The target is a GTP-dependent dephospho-CoA kinase from an unclassified Candidatus Hadarchaeia archaeon, possibly just one domain of the protein.

Target sequence: MLELPEEVRPLLKRPLGQLFPNVAAAIERLRQLHPSRLIAVGDVVTADLLEAGLRPDVAVVDMKVMRLPVDEKTKRAVEAFEATVVRVKNQAGSITPELREALEAAKPPLKIVVEGEEDLATLPAVLSAPLGSAVVYGQPGEGLVLVEVTEPKRREFEMLLKQFKTSR

The starting design is a 65-residue minibinder: MMTLREARERLEEAERHGHDVSIAYLLLELLIARAKRRGESDEVPMDEEDNEFFEEWFEESLAAQ

This is the structural model for those sequences.
Amino acid sequence: MLELPEEVRPLLKRPLGQLFPNVAAAIERLRQLHPSRLIAVGDVVTADLLEAGLRPDVAVVDMKVMRLPVDEKTKRAVEAFEATVVRVKNQAGSITPELREALEAAKPPLKIVVEGEEDLATLPAVLSAPLGSAVVYGQPGEGLVLVEVTEPKRREFEMLLKQFKTSR
Amino acid sequence: MMTLREARERLEEAERHGHDVSIAYLLLELLIARAKRRGESDEVPMDEEDNEFFEEWFEESLAAQ
């Protein structure tokens, strides 16, 4: 199991790719990109993609929506997304072997339902994805982040993961 | 082995040529902070693993053009 060290946490609080205010702002870029694989991390970004008519190949969600009315719409959209479902455990501040293996073995369309927190799943999502893939995730209070999976981007994410602590 | 100062200079050059250096810069800042805690300057050569990361990152960034 990989655990996020405190000195690395600030690096992950900034956008790890191109920041857009919302899915509508990113949709033209996503369509131009024609990604080999589209991976969505987070319930809200997954729901927003689906509403915009973009179907992720892999969605990583926790299904723990807030009790606001908009949260119910998000929950329904994610529930209605037809895909194979795989359930994994992933506690906060960690990247578990279950999560990594589910991403590595992904056969689209796939919905990975995380028991715990899915925030850090962007890292193994980028590393498991073919070159030319796109990984999108929500940046709280700022919008949507798009990570294009290129050789140097994978190199950066590999180095980020090497900073994590291995535990049992 | 490249020093941390040399890596910074090369990242600044890559940025001037339009490359996205934001994550590589953050990683470099982490390495500089670690060196500073050890009482070392940015003139210290990187270890082999860190040096390989930056050398390959620079090579791959150029090839992605």
């Amino acid at each position: 199991m990989l655990e996020l060290p405190e000195e690395v946490r600030p690096l992950l609080k900034r956008p790890l790719g191109q920041l857009f205010p919302n899915v509508a702002a990113a949709i033209e870029r996503l369509r131009q990109l024609h990604p080999s694989r589209l991976i969505a991390v987070g319930d809200v970004v997954t729901a927003d993609l689906l509403e915009a008519g973009l179907r992720p190949d892999v969605a990583v969600v926790d299904m723990k929506v807030m009790r606001l009315p908009v949260d119910e719409k998000t929950k329904r959209a994610v529930e209605a997304f037809e895909a194979t479902v795989v359930r994994v455990k992933n506690q906060a501040g960690s990247i578990t072997p279950e999560l990594r293996e589910a991403l590595e073995a992904a056969k689209p369309p796939l919905k990975i339902v995380v028991e715990g927190e899915e925030d850090l799943a962007t890292l193994p999502a980028v590393l498991s994805a073919p070159l030319g893939s796109a990984v999108v995730y929500g940046q709280p209070g700022e919008g949507l982040v798009l990570v294009e999976v290129t050789e140097p981007k994978r190199r950066e994410f590999e180095m980020l993961l090497k900073q994590f602590k291995t535990s049992r | 082995m490249m020093t941390l100062r040399e890596a910074r200079e090369r990242l600044e050059e890559a940025e001037r040529h339009g490359h996205d250096v934001s994550i590589a810069y953050l990683l470099l800042e982490l390495l500089i902070a670690r060196a500073k805690r050890r009482g070392e300057s940015d003139e210290v050569p990187m270890d082999e693993e860190d040096n390989e990361f930056f050398e390959e990152w620079f090579e791959e960034s150029l090839a992605a053009q």

The site on the target combines a helix running from Glu151 to Gln163 with an N-terminal stretch from Glu7 to Leu16. Its hydrophobic residues, including Leu11, Leu16, Met159 and Leu160, lie among charged ones. The binder meets it mainly with helices 2 and 3.

All structures and binding effects here are computational predictions, with no experimental measurement behind them. Each variant is compared with the parent, the best design up to that point. Mutations are always in the binder.

## Variant 1: Phe53His

Phe53, on helix 3, rests against the target's Arg155, Glu156 and Met159. Replacing it with histidine is predicted to diminish binding sharply, and no reliable pose emerges. The smaller, more polar ring is probably a poor cover for the methionine and the aliphatic parts of its charged neighbours.

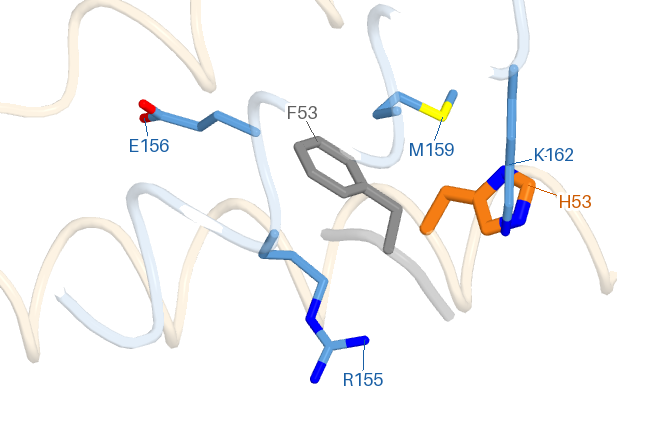
Phe53His laid onto the parent's pose near Arg155, Glu156 and Met159, with the old side chain gray, the new one orange and target residues blue. These views use one predicted model apiece and draw its polar contacts as dashes; the text counts only contacts that most of the models share.

## Variant 2: Ile23His

Ile23, on helix 2, sits against the target's Leu16, Glu156 and Leu160. The histidine variant underperforms badly in silico and cannot be placed with confidence. A flat, polar ring likely fits poorly between leucines that offer it no hydrogen bonds.

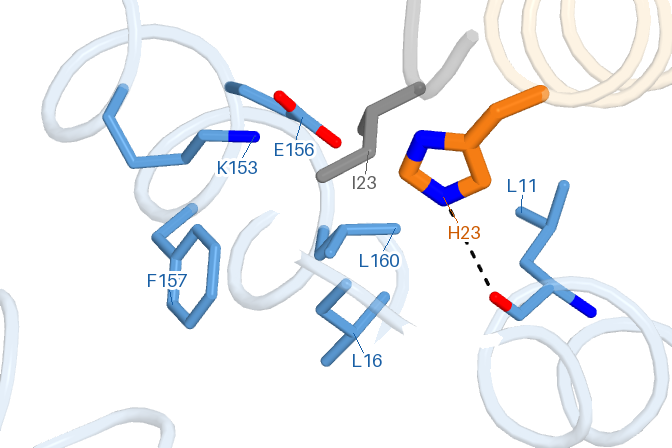
Ile23His with target residues including Leu16, Glu156 and Leu160.

## Variant 3: Leu30Asn

Further along helix 2, Leu30 contacts the target's Glu7 and Gln163. With asparagine here, predicted binding is greatly reduced and the pose becomes uncertain. Although both partners are polar, leucine seems to serve as nonpolar filling between them, a job a short amide does poorly.

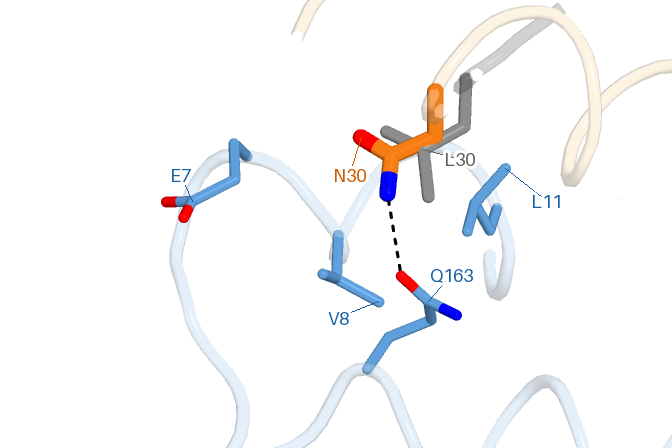
Leu30Asn beside the target's Glu7, Val8, Leu11 and Gln163.

## Variant 4: Ala24Lys

Ala24, on helix 2, only grazes the target's Glu156. Mutation to lysine is predicted to be very damaging. Lys24 does lie against Glu156 and form a salt bridge with it, but the binder's Trp57 loses its hydrogen bond to that glutamate and its contact with Pro152, while Glu56 comes away from the target's Arg155. The long side chain apparently gains its charge pair by unsettling helix 3.

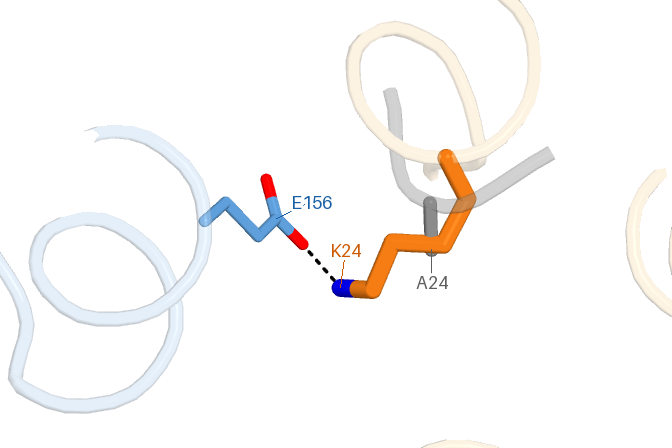
Ala24Lys next to the target's Glu156.

## Variant 5: Leu27Glu

Leu27, in the middle of helix 2, lies over the target's Met159 and Leu160. Glutamate is predicted to diminish binding severely, leaving no dependable pose. The likely cause is the loss of hydrophobic packing, compounded by burying a negative charge near the target's Glu156.

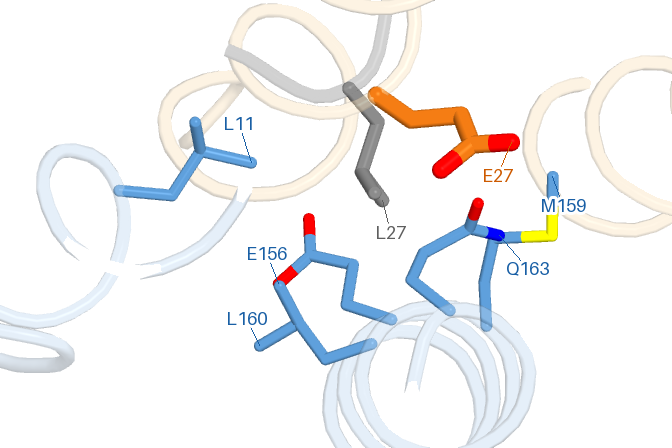
Leu27Glu laid onto the parent's pose, with target residues including Glu156, Met159 and Leu160.

## Variant 6: Leu30His

Histidine now replaces the leucine that touches the target's Glu7 and Gln163. This variant underperforms in silico. His30 contacts Leu11 and hydrogen-bonds to Gln163, while the binder's Leu27 and Leu31 pick up Glu156 and Met159, respectively. However, the binder's Leu26 leaves Leu11, and the salt bridges from its Asp20 to Lys153 and its Arg34 to Glu7 disappear. The ring seems to fit only by disturbing the rest of the helix's contacts.

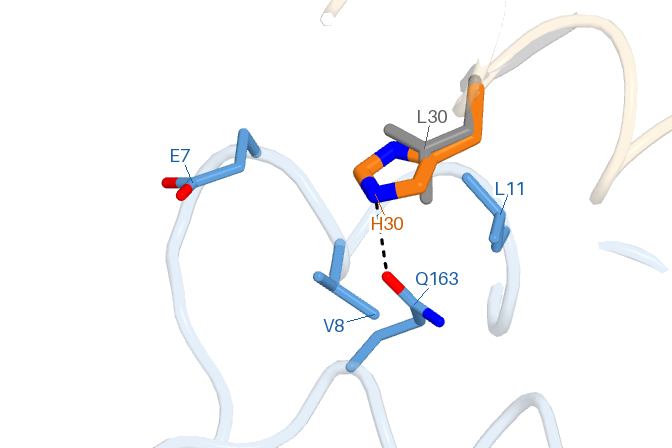
Leu30His among the target's Glu7, Val8, Leu11 and Gln163.

## Variant 7: Asp20Phe

Asp20, in the loop before helix 2, forms a salt bridge with the target's Lys153. Predicted binding is much reduced with phenylalanine, which finds no lasting contact on the target. Losing the charge pair may contribute, but aspartate also commonly stabilizes the start of a helix, so the cost could lie partly within the binder.

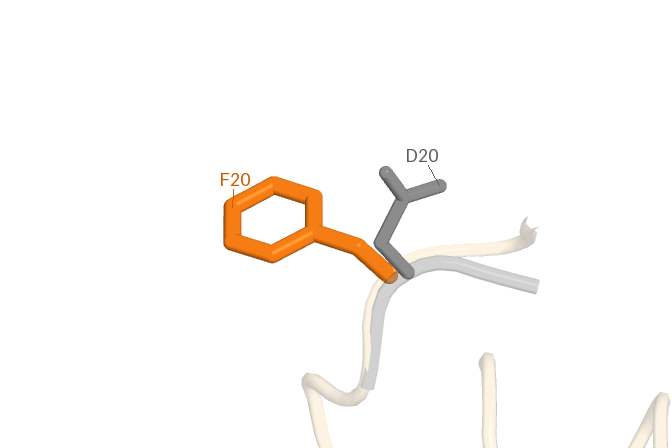
Asp20Phe with the parent binder laid onto the new pose and no target residue close enough to draw.

## Variant 8: Arg34Gly

Arg34, on helix 2, makes a salt bridge with the target's Glu7 and a hydrogen bond to Gln163. Glycine leaves predicted binding essentially unchanged, and the parent is kept.

Gly34 has no stable target contact, and the pose shifts. The binder's Glu15 pairs with Arg14, its Ile23 reaches Lys153, and its Leu26 trades Arg14 for Leu160. The binder's Asp20 loses its salt bridge and its Leu30 leaves Glu7. The new contacts may offset the losses, suggesting that neither the Arg34 nor the Asp20 salt bridge is indispensable.

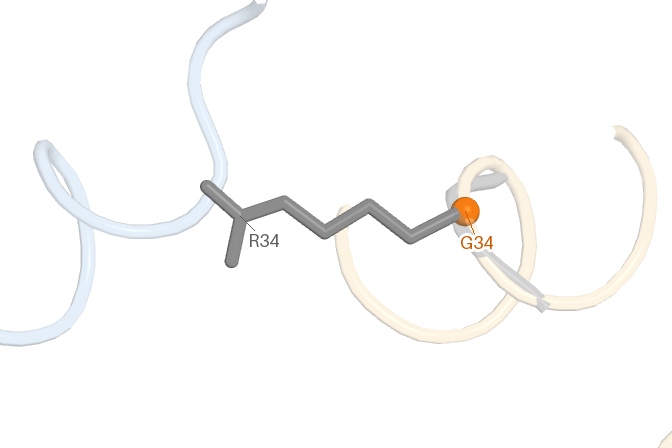
Arg34Gly with the parent binder laid onto the new pose and no target residue near enough to show.

## Variant 9: Leu27Ala

Alanine takes the place of the leucine covering the target's Met159 and Leu160. The mutation is predicted to be highly damaging, and no convincing complex forms in the model. Alanine adds no charge and suits a helix, so this result and Leu27Glu together point to a need for hydrophobic bulk.

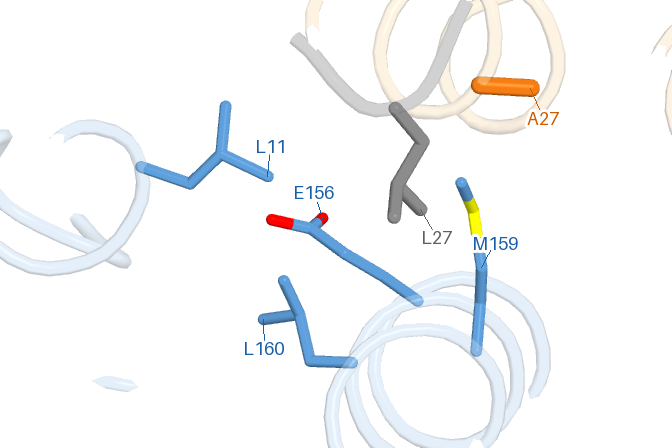
Leu27Ala facing the target's Leu11, Glu156, Met159 and Leu160.

## Variant 10: Glu56Tyr

Glu56, on helix 3, lies along the target's Arg155. The tyrosine variant underperforms by a wide margin in silico, with no trustworthy pose. Tyrosine can stack against arginine, but here a flexible acid probably complements the positive charge better than a bulky, neutral ring.

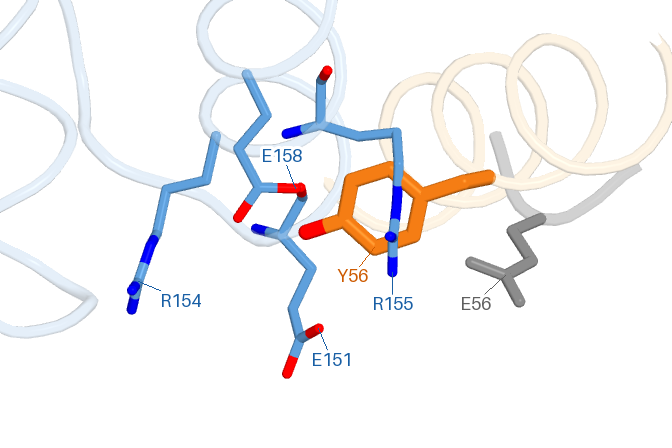
Glu56Tyr laid onto the parent's pose near the target's Glu151, Arg154, Arg155 and Glu158.

## Variant 11: Leu30Tyr

Tyrosine replaces Leu30 between the target's Glu7 and Gln163. Predicted binding is reduced. Tyr30 keeps both partners and adds Val8 and Leu11, and the binder's Leu31 reaches Met159. Meanwhile, the binder's Ile23 loses Leu160, its Leu26 loses Leu11, and its Asp20 parts from Lys153. Like histidine, the ring appears to gain local contacts at its neighbours' expense. All three replacements suggest that leucine's shape and nonpolar character both matter.

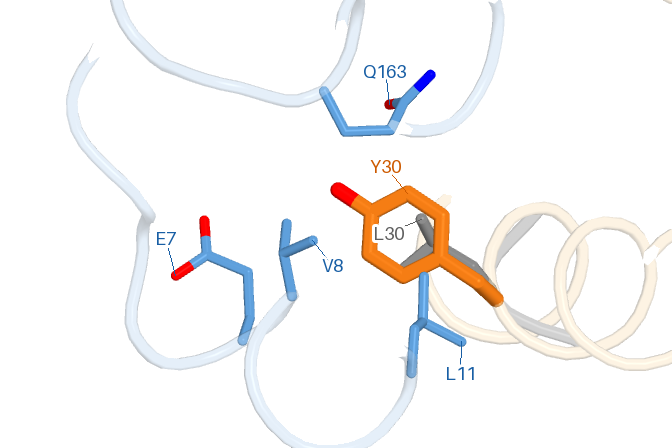
Leu30Tyr with the target's Glu7, Val8, Leu11 and Gln163.

## Variant 12: Trp57Tyr

Trp57, on helix 3, touches the target's Pro152 and Glu156 and hydrogen-bonds to the latter. Tyrosine is predicted to be tolerated but brings no clear gain, so it is not carried forward. Tyr57 preserves those interactions and adds contact with Arg155, while the backbone of the binder's Ala24 gains a hydrogen bond to Glu156. Either aromatic ring, with its hydrogen-bond donor, seems able to fill this role.

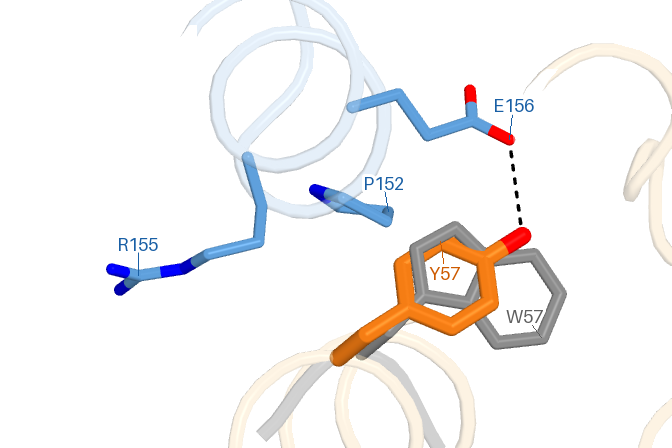
Trp57Tyr against the target's Pro152, Arg155 and Glu156.

## Variant 13: Leu31Phe

Leu31, on helix 2, makes no consistent contact with the target in the parent. Phenylalanine is predicted to boost binding, and this variant becomes the new parent. Phe31 reaches the target's Met159, already flanked by the binder's Leu27 and Phe53. Aromatic rings pair well with methionine, and this one probably extends the hydrophobic interface without displacing existing contacts.

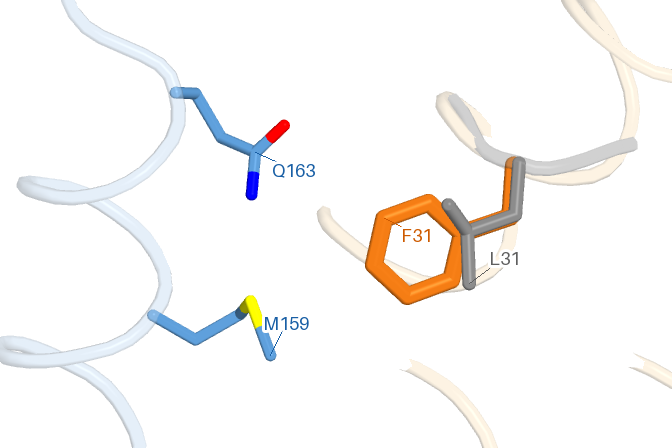
Leu31Phe near the target's Met159 and Gln163.

## Variant 14: Ala24Asp

Aspartate replaces the alanine that lightly brushes the target's Glu156. Predicted binding is drastically reduced, and the pose is no longer well defined. Repulsion from the glutamate is plausible, but since lysine also fared badly, the shared problem is more likely a lack of room for a larger, charged side chain.

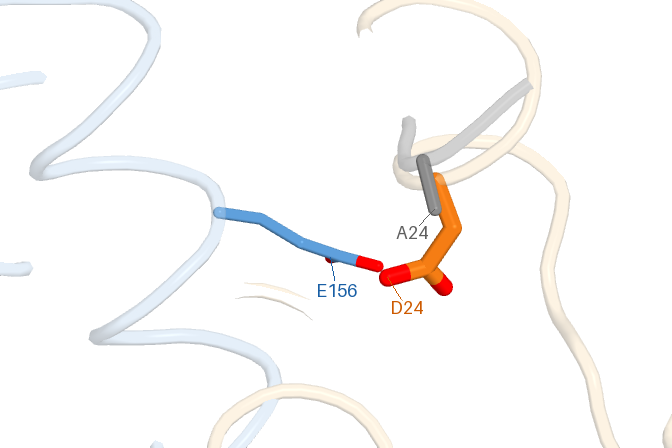
Ala24Asp laid onto the parent's pose beside the target's Glu156.

## Variant 15: Ala33Arg

Ala33, on helix 2, has no persistent partner on the target. With arginine, predicted binding is about the same, and the parent stays. Arg33 finds no regular partner either, so it presumably points into solvent.

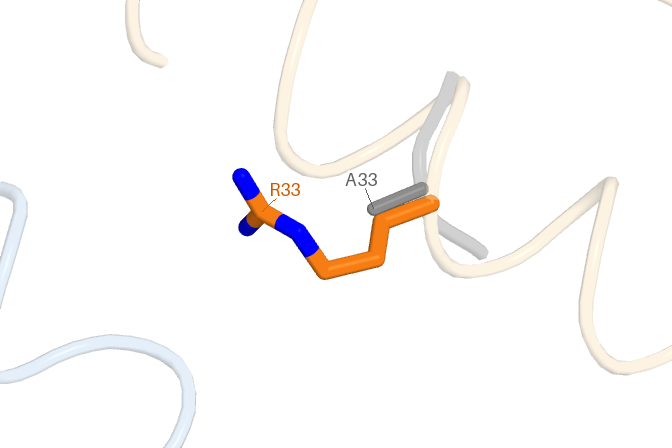
Ala33Arg, with no target residue within drawing distance.

## Variant 16: Arg34Pro

Proline replaces the arginine that bonds with the target's Glu7 and Gln163. This is predicted to diminish binding greatly, and the model settles on no credible pose. Glycine removed the same side chain without a net penalty in the earlier parent, so the likely culprit is the backbone. Proline lacks the amide hydrogen a helix needs and may distort helix 2.

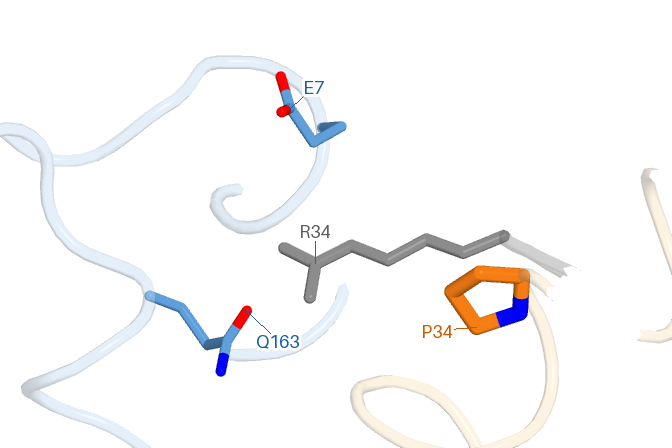
Arg34Pro near the target's Glu7 and Gln163.

## Variant 17: Ile23Val

In the current parent, Ile23 contacts the target's Leu16, Glu156, Phe157 and Leu160. The valine variant outperforms it in silico and becomes the parent, keeping Phe31. Val23 retains Leu16, Glu156 and Leu160 but gives up Phe157, so added contacts do not explain the gain. A compact nonpolar side chain may simply sit more comfortably here, which would also fit the poor result with histidine.

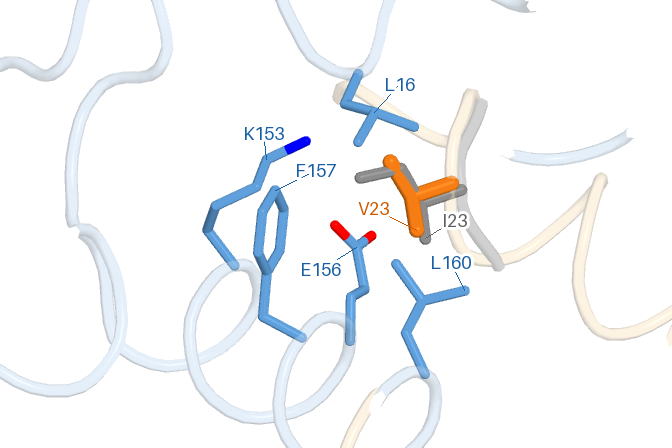
Ile23Val among the target's Leu16, Lys153, Glu156, Phe157 and Leu160.

## Variant 18: Ala33Arg with Val23

Ala33 still has no regular target contact when arginine is introduced into the parent carrying Val23 and Phe31. The mutation is predicted to be neutral and is not kept. Arg33 only skims the target's Glu7, which already pairs with the binder's Arg34 and Arg37, so another positive charge probably has little to add.

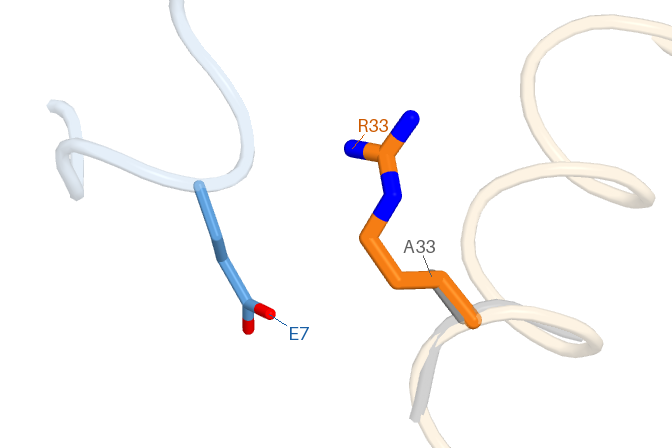
Ala33Arg beside the target's Glu7.

## The resulting design

The best design carries Ile23Val and Leu31Phe. It far outperforms the starting design in silico, and its interface is modelled with confidence.

Final sequence: MMTLREARERLEEAERHGHDVSVAYLLLELFIARAKRRGESDEVPMDEEDNEFFEEWFEESLAAQ

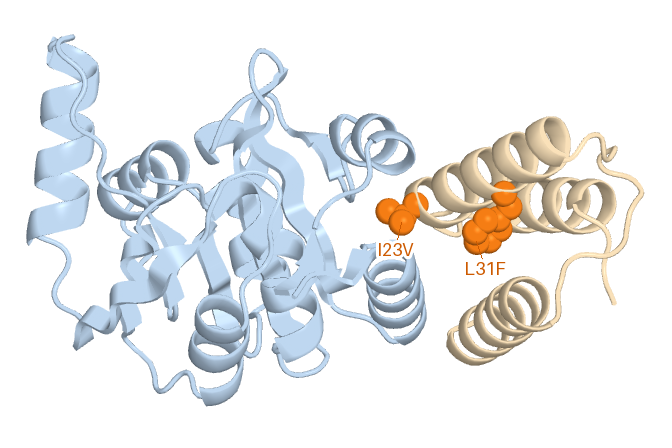
The whole final complex, with the target pale blue, the binder pale orange and the side chains that differ from the start as orange spheres.

## What this target wants

The predictions favor well-fitted hydrophobic cover over the target's Leu11, Leu16, Met159 and Leu160. On the binder, that means a compact valine at 23, leucines at 27 and 30, and phenylalanines at 31 and 53, with Leu26 lying against the target's Leu11 and Arg14. Around the target's Glu156, they favor a small residue at 24 and an aromatic hydrogen-bond donor at 57, either tryptophan or tyrosine.

At the rim, the predictions support keeping the binder's Asp20 near Lys153 and its Glu56 near Arg155, a pair that forms a salt bridge in the final model. The binder's Arg34 is more negotiable, provided the helix survives, and arginine at 33 adds no predicted benefit. The salt bridges from the binder's Arg37 to Glu7, Glu49 to Lys162 and Glu60 to Arg155 appear in both the starting and final models, but their value is untested.

The changes to avoid, on these predictions, are polar residues in the hydrophobic patch, a shortened side chain at 27, rings at 30, charges at 24, aromatics in place of the acids at 20 and 56, and proline within helix 2. A new contact is best judged by what it displaces, since an added salt bridge or hydrogen bond can accompany weaker predicted binding when neighbouring contacts give way.